The target is a PRD domain-containing protein from Erysipelotrichaceae, possibly a single domain of it. The site is a largely helical surface with adjoining loops, and the binder is a 116-residue nanobody.

Target sequence: MDFTERLNLYLEGGMIQPDDVADVQAIITMFDQKYHIVLQEENADTFIAHLCAAFGRSATGEEVEPLPPEVKAELEGLDSYPQSLQMLKDVMAATRNRLNPTEQDYALLHINNLIARLAEGCGN

Starting binder: QLQLVESGGGLVQAGGSMRLSCAASGSTYNYLMGWHRQAPGKQRELVAAILKEYTGYDDSVKGRFTISRDNTKNTVYLQMNSLKVEDTAVYYCARDPDPGSLDLYWGQGTQVTVSS

Backbone model:
Amino acid sequence: MDFTERLNLYLEGGMIQPDDVADVQAIITMFDQKYHIVLQEENADTFIAHLCAAFGRSATGEEVEPLPPEVKAELEGLDSYPQSLQMLKDVMAATRNRLNPTEQDYALLHINNLIARLAEGCGN
Amino acid sequence: QLQLVESGGGLVQAGGSMRLSCAASGSTYNYLMGWHRQAPGKQRELVAAILKEYTGYDDSVKGRFTISRDNTKNTVYLQMNSLKVEDTAVYYCARDPDPGSLDLYWGQGTQVTVSS
């Protein structure tokens, strides 16, 4: 199932703006074209929800606590880390570099979880 | 690690009302909170979301369901009115992951059964 209903829910609720919807669609298209990953509610609902929440925080200047250094170090030790960094770079390009460094760390966490979810589905 | 505990489900007749609660062990205000539901054999679907003072609803529940929050209790509610048999599902609360965890987190779910 695609994200049309979720994005419309967030947009109509005022949680995101039309430009944010365009950025999410650009990310979805990039994953399909560059990585051959079809992002859908079944595999990426939490990733899309997180990006939308991050856009809402960015628009109002709200901040969340930094990712703890020990969690960040754990991410850096994962076999998937080089791929996750490249995907984060592509996400940043698609979102016009709007994510601050703390939000980038959380996006990286979500990208690693996305890779893990996809590997579980593929590896069986 | 964030804990989410749903409660308030049960059996109700069509046309009735029910209120679900989602108690969070951490802050909910700056995080996107959502109520999802999964009927047997169906995919899980988002029905309502809240971020700060903003709320959004799926068309299937608009006008019947109200999402709200009590920040002093870190609790999110779903008021369900004019319930229909098709609202029968397990209802889940979700939030963005806890900063200290690599796991994405859902509550355990609460069953809502609407009888005709």
């Amino acid at each position: 199932m695609d994200f049309t209903e979720r994005l419309n829910l967030y947009l109509e609720g005022g949680m995101i703006q039309p430009d944010d919807v365009a950025d999410v669609q650009a990310i979805i298209t990039m994953f399909d074209q560059k990585y051959h990953i079809v992002l859908q509610e079944e595999n990426a609902d939490t990733f899309i929800a997180h990006l939308c929440a991050a856009f809402g925080r960015s628009a109002t200047g709200e901040e969340v606590e930094p990712l703890p250094p020990e969690v960040k170090a754990e991410l850096e030790g994962l076999d998937s880390y080089p791929q996750s960094l490249q995907m984060l770079k592509d996400v940043m390009a698609a979102t016009r570099n709007r994510l601050n460094p703390t939000e980038q760390d959380y996006a990286l966490l979500h990208i690693n979880n996305l890779i893990a979810r996809l590997a579980e589905g593929c590896g069986n | 690690q964030l804990q989410l505990v749903e409660s308030g489900g049960g059996l109700v007749q069509a046309g009735g009302s029910m209120r679900l609660s989602c108690a969070a062990s951490g802050s909910t205000y700056n995080y996107l909170m959502g109520w999802h539901r999964q009927a047997p054999g169906k995919q899980r679907e988002l029905v309502a979301a809240i971020l700060k003072e903003y709320t959004g609803y799926d068309d299937s529940v608009k006008g019947r369901f109200t999402i709200s929050r009590d920040n002093t209790k870190n609790t999110v509610y779903l008021q369900m009115n004019s319930l229909k048999v098709e609202d029968t599902a397990v209802y889940y609360c979700a939030r963005d992951p806890d900063p200290g965890s690599l796991d994405l987190y859902w509550g355990q779910g609460t069953q809502v059964t609407v009888s005709s």

Numbering is sequential along each chain and follows no antibody scheme. All structures and binding outcomes here are computational estimates, and none has been measured.

At the start, binder Leu32, Leu46, Ala49 and Leu51 cover a hydrophobic patch around target Tyr10 and Met15. Binder Lys52, Lys62 and Asp96 form salt bridges with target Glu62, Glu12 and Arg57, respectively, and the CDR3 loop reaches target Tyr106, Leu109 and His110. Each variant is built on the reference, the best design so far, and its mutations carry forward only if it improves on that design.

## Variant 1: D58L+S101D

Binder Asp58 in CDR2 sits near the like-charged target Glu5, while Ser101 in CDR3 has no stable contact. Here's what D58L+S101D does to this binder: it leaves predicted affinity about unchanged.

Leu58 rests against target Glu5, and Asp101 grazes target His110. Removing a repulsion might be expected to help, but the pair shows no net benefit.

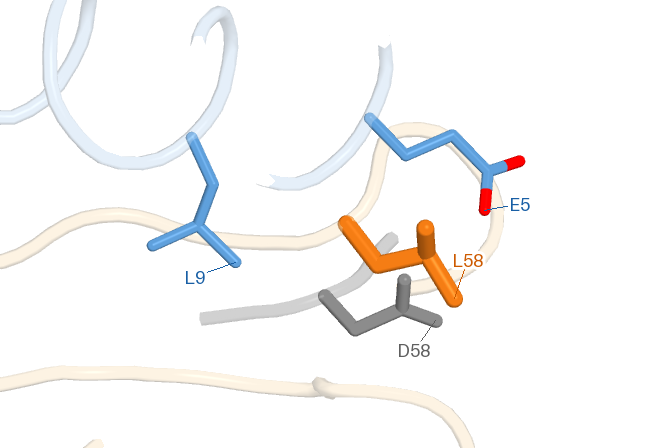
D58L beside target Glu5 and Leu9, with the old side chain gray, the new one orange and target residues blue. Each close-up shows one of several predicted models, with close polar atoms joined by dashes; the text follows the consensus of the predictions, so the two can differ.

## Variant 2: Y31D+Y57G

Binder Tyr31 in CDR1 lies against target Val64, and Tyr57 in CDR2 just reaches target Leu9. The Y31D+Y57G form is predicted to grip the target far less tightly.

No reliable pose emerges. Losing both aromatic rings may remove packing and loop support, though neither mutation can be blamed individually.

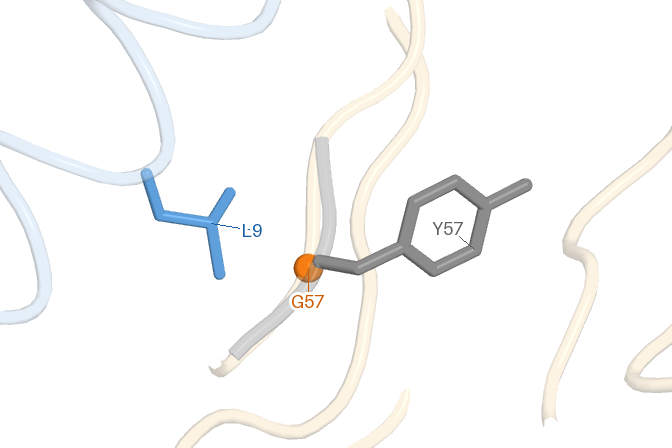
Y57G near target Leu9, with the variant laid onto the earlier design's pose.

## Variant 3: L32Y+D96T

Binder Leu32 in CDR1 contacts target Tyr10 and Ala49, while Asp96 in CDR3 meets target His50 and pairs with Arg57. The short version for L32Y+D96T: much worse predicted binding.

The binder cannot be placed with confidence. A bulkier, more polar group on the hydrophobic patch, a β-branched residue in CDR3, or both could be responsible.

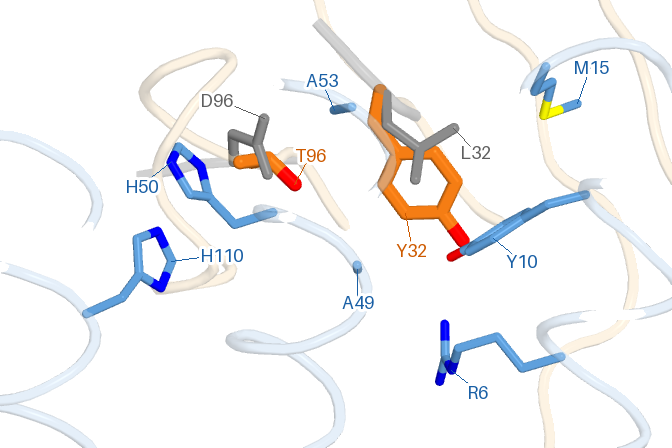
L32Y+D96T laid onto the earlier design's pose, among target Arg6, Tyr10, Met15, Ala49 and His50.

## Variant 4: S101E+L104P

In the binder's CDR3, Ser101 has no lasting partner and Leu104 brushes target Thr46. Carrying S101E+L104P, the binder roughly matches the reference in modelled binding.

Pro104 settles against target Thr46, Glu101 finds no steady contact, and binder Lys52 loses its hydrogen bond to target Thr60. Small gains and losses may cancel.

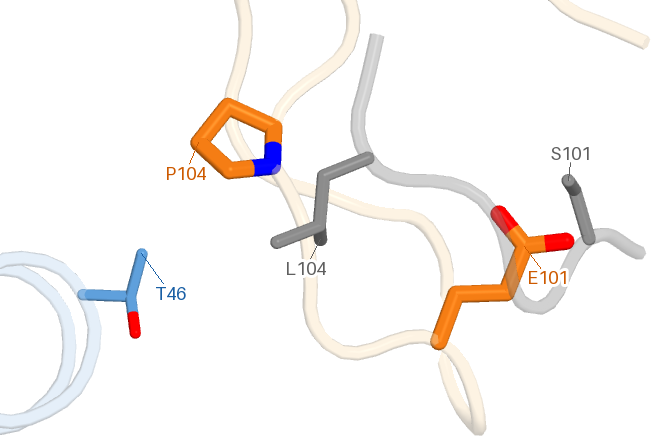
S101E+L104P with target Thr46, the old binder laid onto the new pose.

## Variant 5: D96Y+L104F

This variant puts aromatic rings in place of binder Asp96, which contacts target His50 and Arg57, and Leu104, which skims target Thr46. Here's what D96Y+L104F does: it keeps computed affinity about level.

Tyr96 hydrogen-bonds to target Arg6 and meets Tyr10 and Ala49, while Phe104 covers target Asp45, Thr46 and Ala49. These contacts may only compensate for the lost salt bridge.

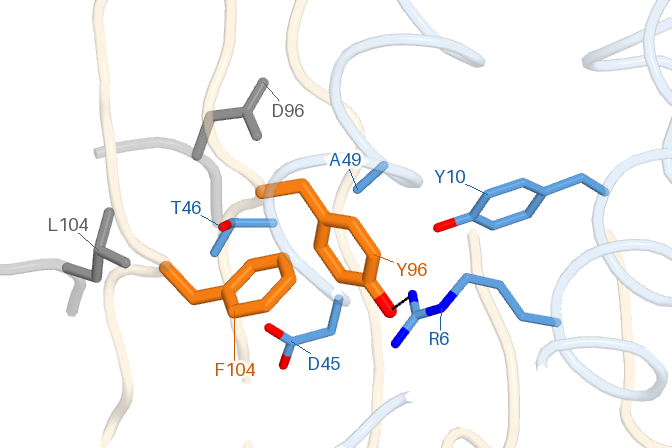
D96Y+L104F with target Arg6, Tyr10, Asp45, Thr46 and Ala49, the old binder laid onto the new pose.

## Variant 6: Y54W+G100A

Binder Tyr54 in CDR2 rests on target Gly14, and Gly100 in CDR3 makes no consistent contact. The Y54W+G100A form is expected to hold the target about as tightly as the reference.

Trp54 spreads over target Leu9, Tyr10 and Gly13 through Met15, hydrogen-bonding to the Gly13 backbone. Ala100 grazes target Val71. The contacts do not explain why this broader coverage brings no gain.

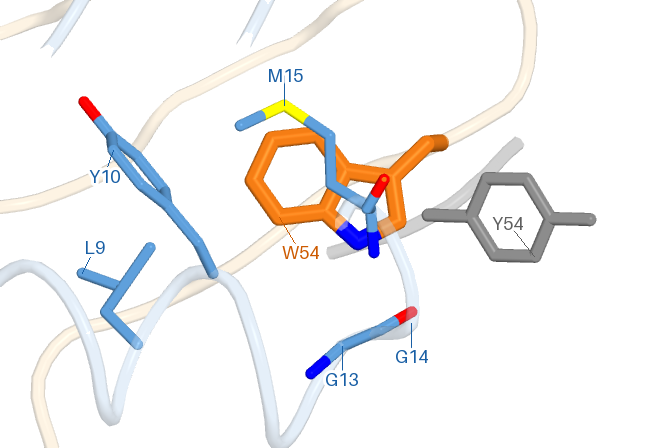
Y54W with target Leu9, Tyr10, Gly13, Gly14 and Met15.

## Variant 7: D96P

Proline replaces binder Asp96, the CDR3 partner of target His50 and Arg57. In short, D96P gives worse predicted binding.

The pose becomes uncertain. Since tyrosine is tolerated here alongside L104F, charge loss may not be the whole cause. Proline also restricts the backbone and removes its amide hydrogen, which could distort the loop.

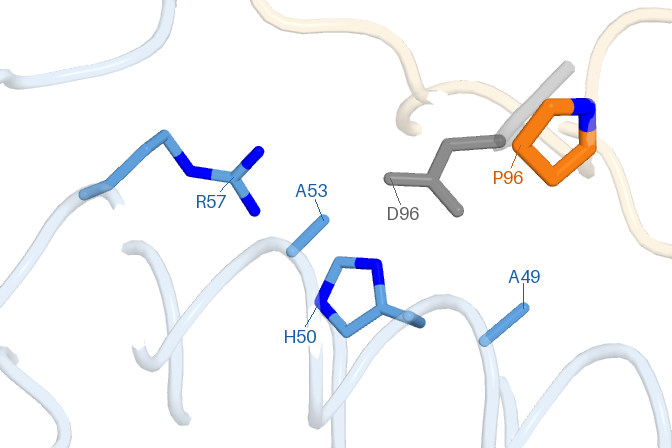
D96P with target Ala49, His50, Ala53 and Arg57.

## Variant 8: P97S

Binder Pro97 in CDR3 sits against target His110. With P97S, the binder far outperforms the reference in predicted binding and becomes the new reference.

Ser97 contacts target Ala49, the backbone of binder Pro99 hydrogen-bonds to target His110, and binder Leu32 gains target Met15. Binder Lys52 loses its hydrogen bond to target Thr60 and its packing against Glu62. Releasing proline's constraint probably lets CDR3 settle more favorably. The new His110 and Met15 contacts also appear in variants 1 and 5, so they seem insufficient as an explanation.

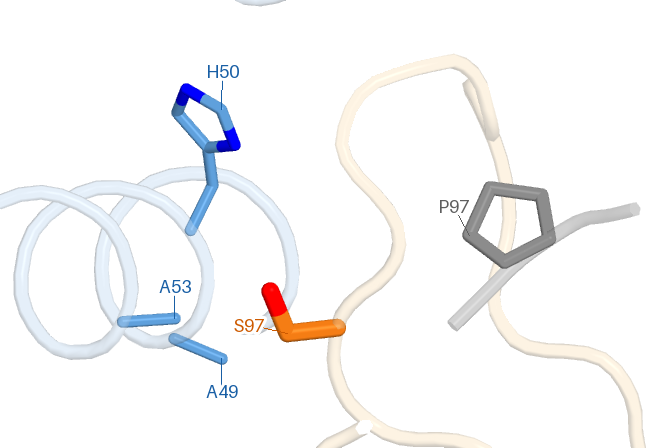
P97S with target Ala49, His50 and Ala53, the old binder laid onto the new pose.

## Variant 9: L32F+P99K

Binder Leu32 now touches target Tyr10 and Met15, while Pro99 meets target Val64 and Tyr106 and bonds through its backbone to His110. Here's what L32F+P99K does: it sharply lowers predicted affinity.

Phe32 extends to target Ala49, Cys52 and Ala53, and Lys99 trades proline's contacts for a salt bridge with target Glu65. That trade may be costly, but this variant cannot separate the two mutations.

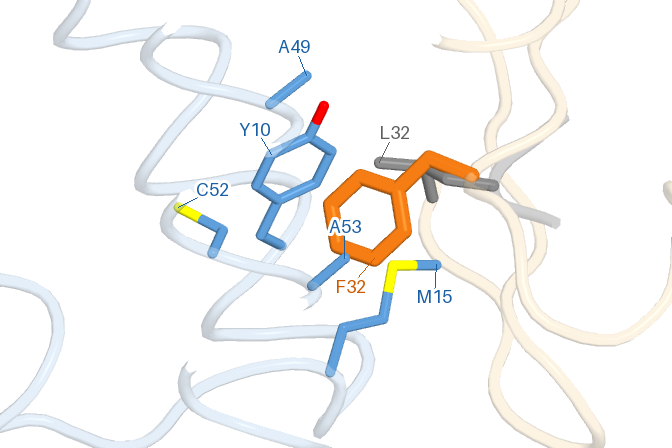
L32F with target Tyr10, Met15, Ala49, Cys52 and Ala53.

## Variant 10: Y57Q

Binder Tyr57 makes only glancing contact with target Leu9. The Y57Q form has about the same modelled grip as the reference.

Gln57 touches that leucine just as lightly, suggesting that this peripheral position does not need a ring.

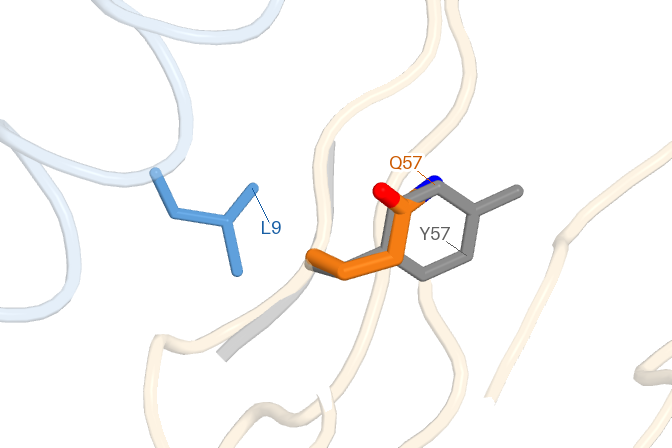
Y57Q beside target Leu9.

## Variant 11: D58L+L102R

Binder Asp58 lies near target Glu5, and Leu102 in CDR3 contacts target Leu109 and Asn113. The short version for D58L+L102R: little change in expected binding.

Leu58 again meets target Glu5, while Arg102 keeps only target Asn113. The bond from binder Pro99 to target His110 disappears. These effects may be small or may offset each other.

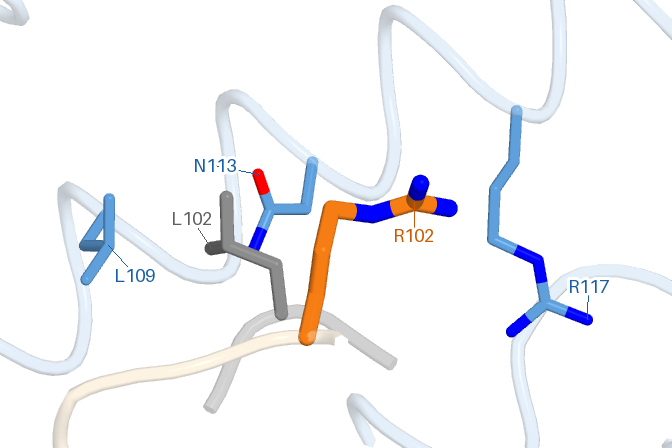
L102R with target Leu109, Asn113 and Arg117.

## Variant 12: D98N

Binder Asp98 in CDR3 lightly touches target His50 and His110. The binder carrying D98N falls short of the reference in computed binding.

The backbone hydrogen bond to target His110 moves from binder Pro99 to Asn98. That exchange does not clearly explain the decline, though the negative charge may help hold the loop's shape.

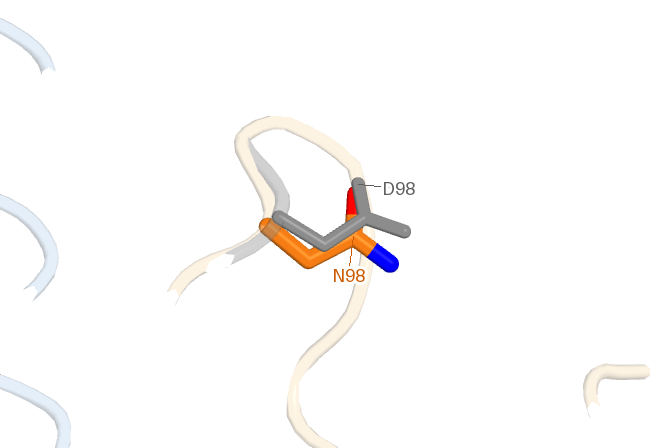
D98N, with no target residue close enough to be drawn.

## Variant 13: L32Y+D103I

Binder Leu32 rests on target Tyr10 and Met15, while Asp103 in CDR3 has no stable contact. Here's what L32Y+D103I does: it greatly reduces predicted affinity.

The pose shifts. Tyr32 lies against target Arg6, Leu9 and Tyr10, and Ile103 brushes target Thr46. Binder Leu46 loses target Tyr10, and binder Ala49 loses target Met15. Both Tyr32 variants fare badly, hinting that this patch accommodates tyrosine poorly, although neither tests it alone.

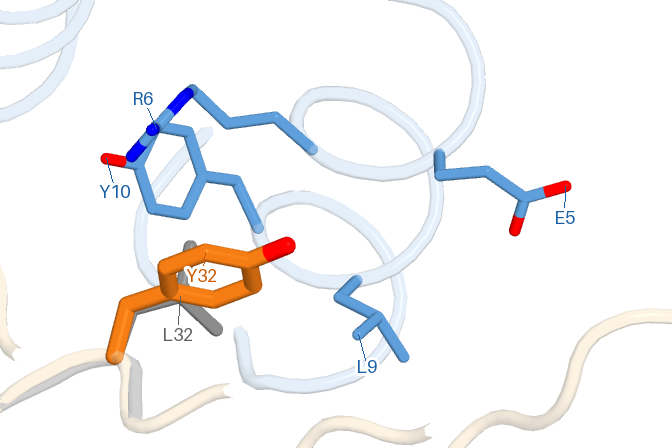
L32Y with target Glu5, Arg6, Leu9 and Tyr10, the old binder laid onto the new pose.

## Variant 14: Y54D

Binder Tyr54 covers Gly14 and Met15 in a target loop. The Y54D form is predicted to grip about as tightly as the reference.

Asp54 retains only target Met15. With both tryptophan and aspartate tolerated, side-chain size here appears to matter little.

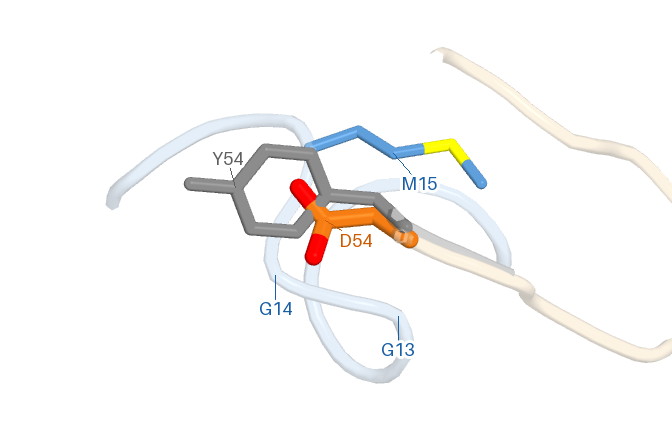
Y54D with target Gly13, Gly14 and Met15.

## Variant 15: G100Y+S101A

In the binder's CDR3, Gly100 skims target Tyr106 and Leu109, and Ser101 just reaches target His110. In brief, G100Y+S101A gives better predicted binding, and both mutations join P97S in the reference.

Tyr100 lies against target Leu67, Pro68 and Tyr106, while Ala101 fits against target Leu109, His110 and Asn113. The backbone bond to His110 passes from binder Pro99 to Asp98. Binder Ser97 and Leu102 lose target Ala49 and Leu109, respectively. Fuller coverage of this largely nonpolar surface probably explains the gain, which belongs to the pair.

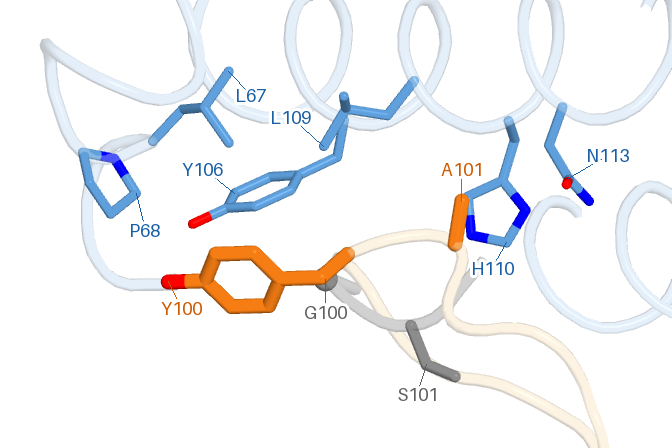
G100Y+S101A with target Leu67, Pro68, Tyr106, Leu109, His110 and Asn113.

## Variant 16: P99G

Binder Pro99 leans on target Tyr106. Carrying P99G, the binder falls far behind the reference in modelled binding.

Gly99 hardly reaches that tyrosine, and binder Leu32 loses target Met15 and Ala49 while gaining Ala53. Proline likely supplies both packing and loop rigidity, which would also fit the result with P99K.

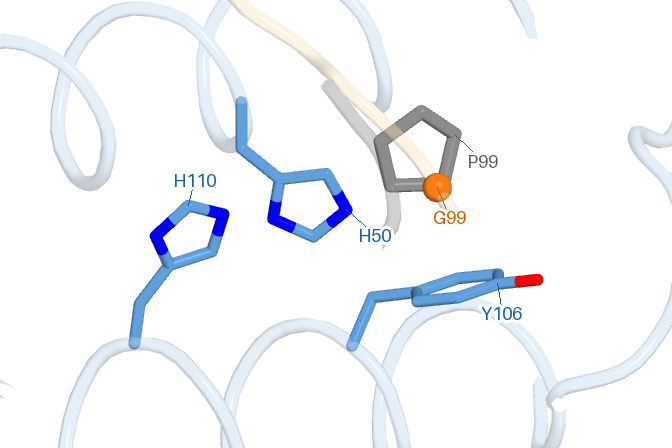
P99G with target His50, Tyr106 and His110.

## Variant 17: L32F

Binder Leu32 contacts target Tyr10, Met15 and Ala49. Here's what L32F does alone: it leaves predicted affinity about the same.

Phe32 keeps target Tyr10 and Met15 and exchanges Ala49 for Cys52 and Ala53. The patch apparently accepts a nonpolar ring, casting suspicion on the hydroxyl of Tyr32. The result also points toward P99K as the problem in variant 9, although the reference has since changed.

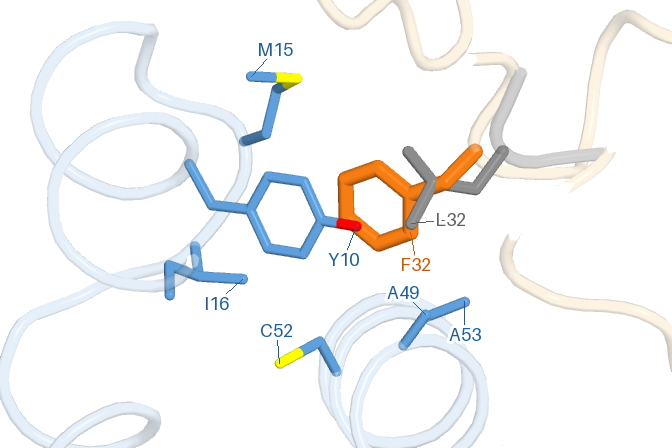
L32F with target Tyr10, Met15, Ile16, Ala49, Cys52 and Ala53.

## Overall best design

The best design is variant 15, carrying P97S+G100Y+S101A. Its predicted binding is far better than the starting binder's, and its interface is modelled with confidence.

Final sequence: QLQLVESGGGLVQAGGSMRLSCAASGSTYNYLMGWHRQAPGKQRELVAAILKEYTGYDDSVKGRFTISRDNTKNTVYLQMNSLKVEDTAVYYCARDSDPYALDLYWGQGTQVTVSS

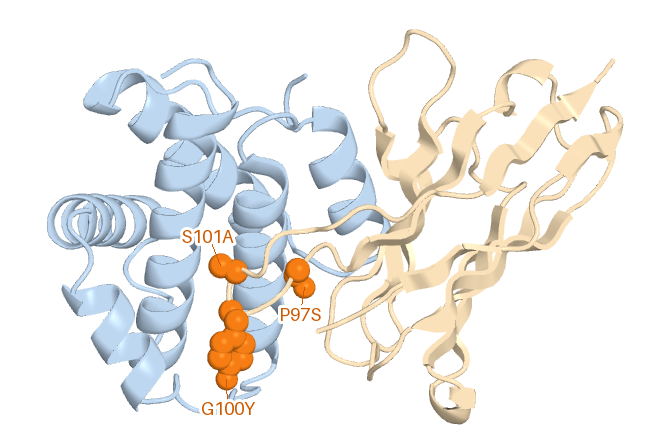
The whole final complex, with the target pale blue, the binder pale orange and side chains that differ from the start as orange spheres.

## What this target wants

The predictions favor nonpolar coverage of two patches. Around target Tyr10 and Met15, binder Leu32, Leu46 and Ala49 supply it, with phenylalanine also acceptable at position 32. Across target Leu67, Pro68, Tyr106, Leu109 and His110, the favored CDR3 combines a rigid Pro99 with an aromatic Tyr100 and a small Ala101. Just before these, serine is preferred to proline at binder position 97, and aspartate to asparagine at 98.

Polar contacts complete the modelled interface. Binder Lys52, Lys62 and Asp96 pair with target Glu62, Glu12 and Arg6, respectively, and binder Gln43 hydrogen-bonds to target Glu42, though none of these bonds is shown to be essential. Extra contacts at binder positions 54 and 104, or removal of the charge at 58, bring no computed gain in the combinations tried.

The predictions argue against proline at binder position 96 and against giving up Pro99. On the weaker evidence of paired mutations, they also disfavor tyrosine at 32 and removing Tyr31 and Tyr57 together.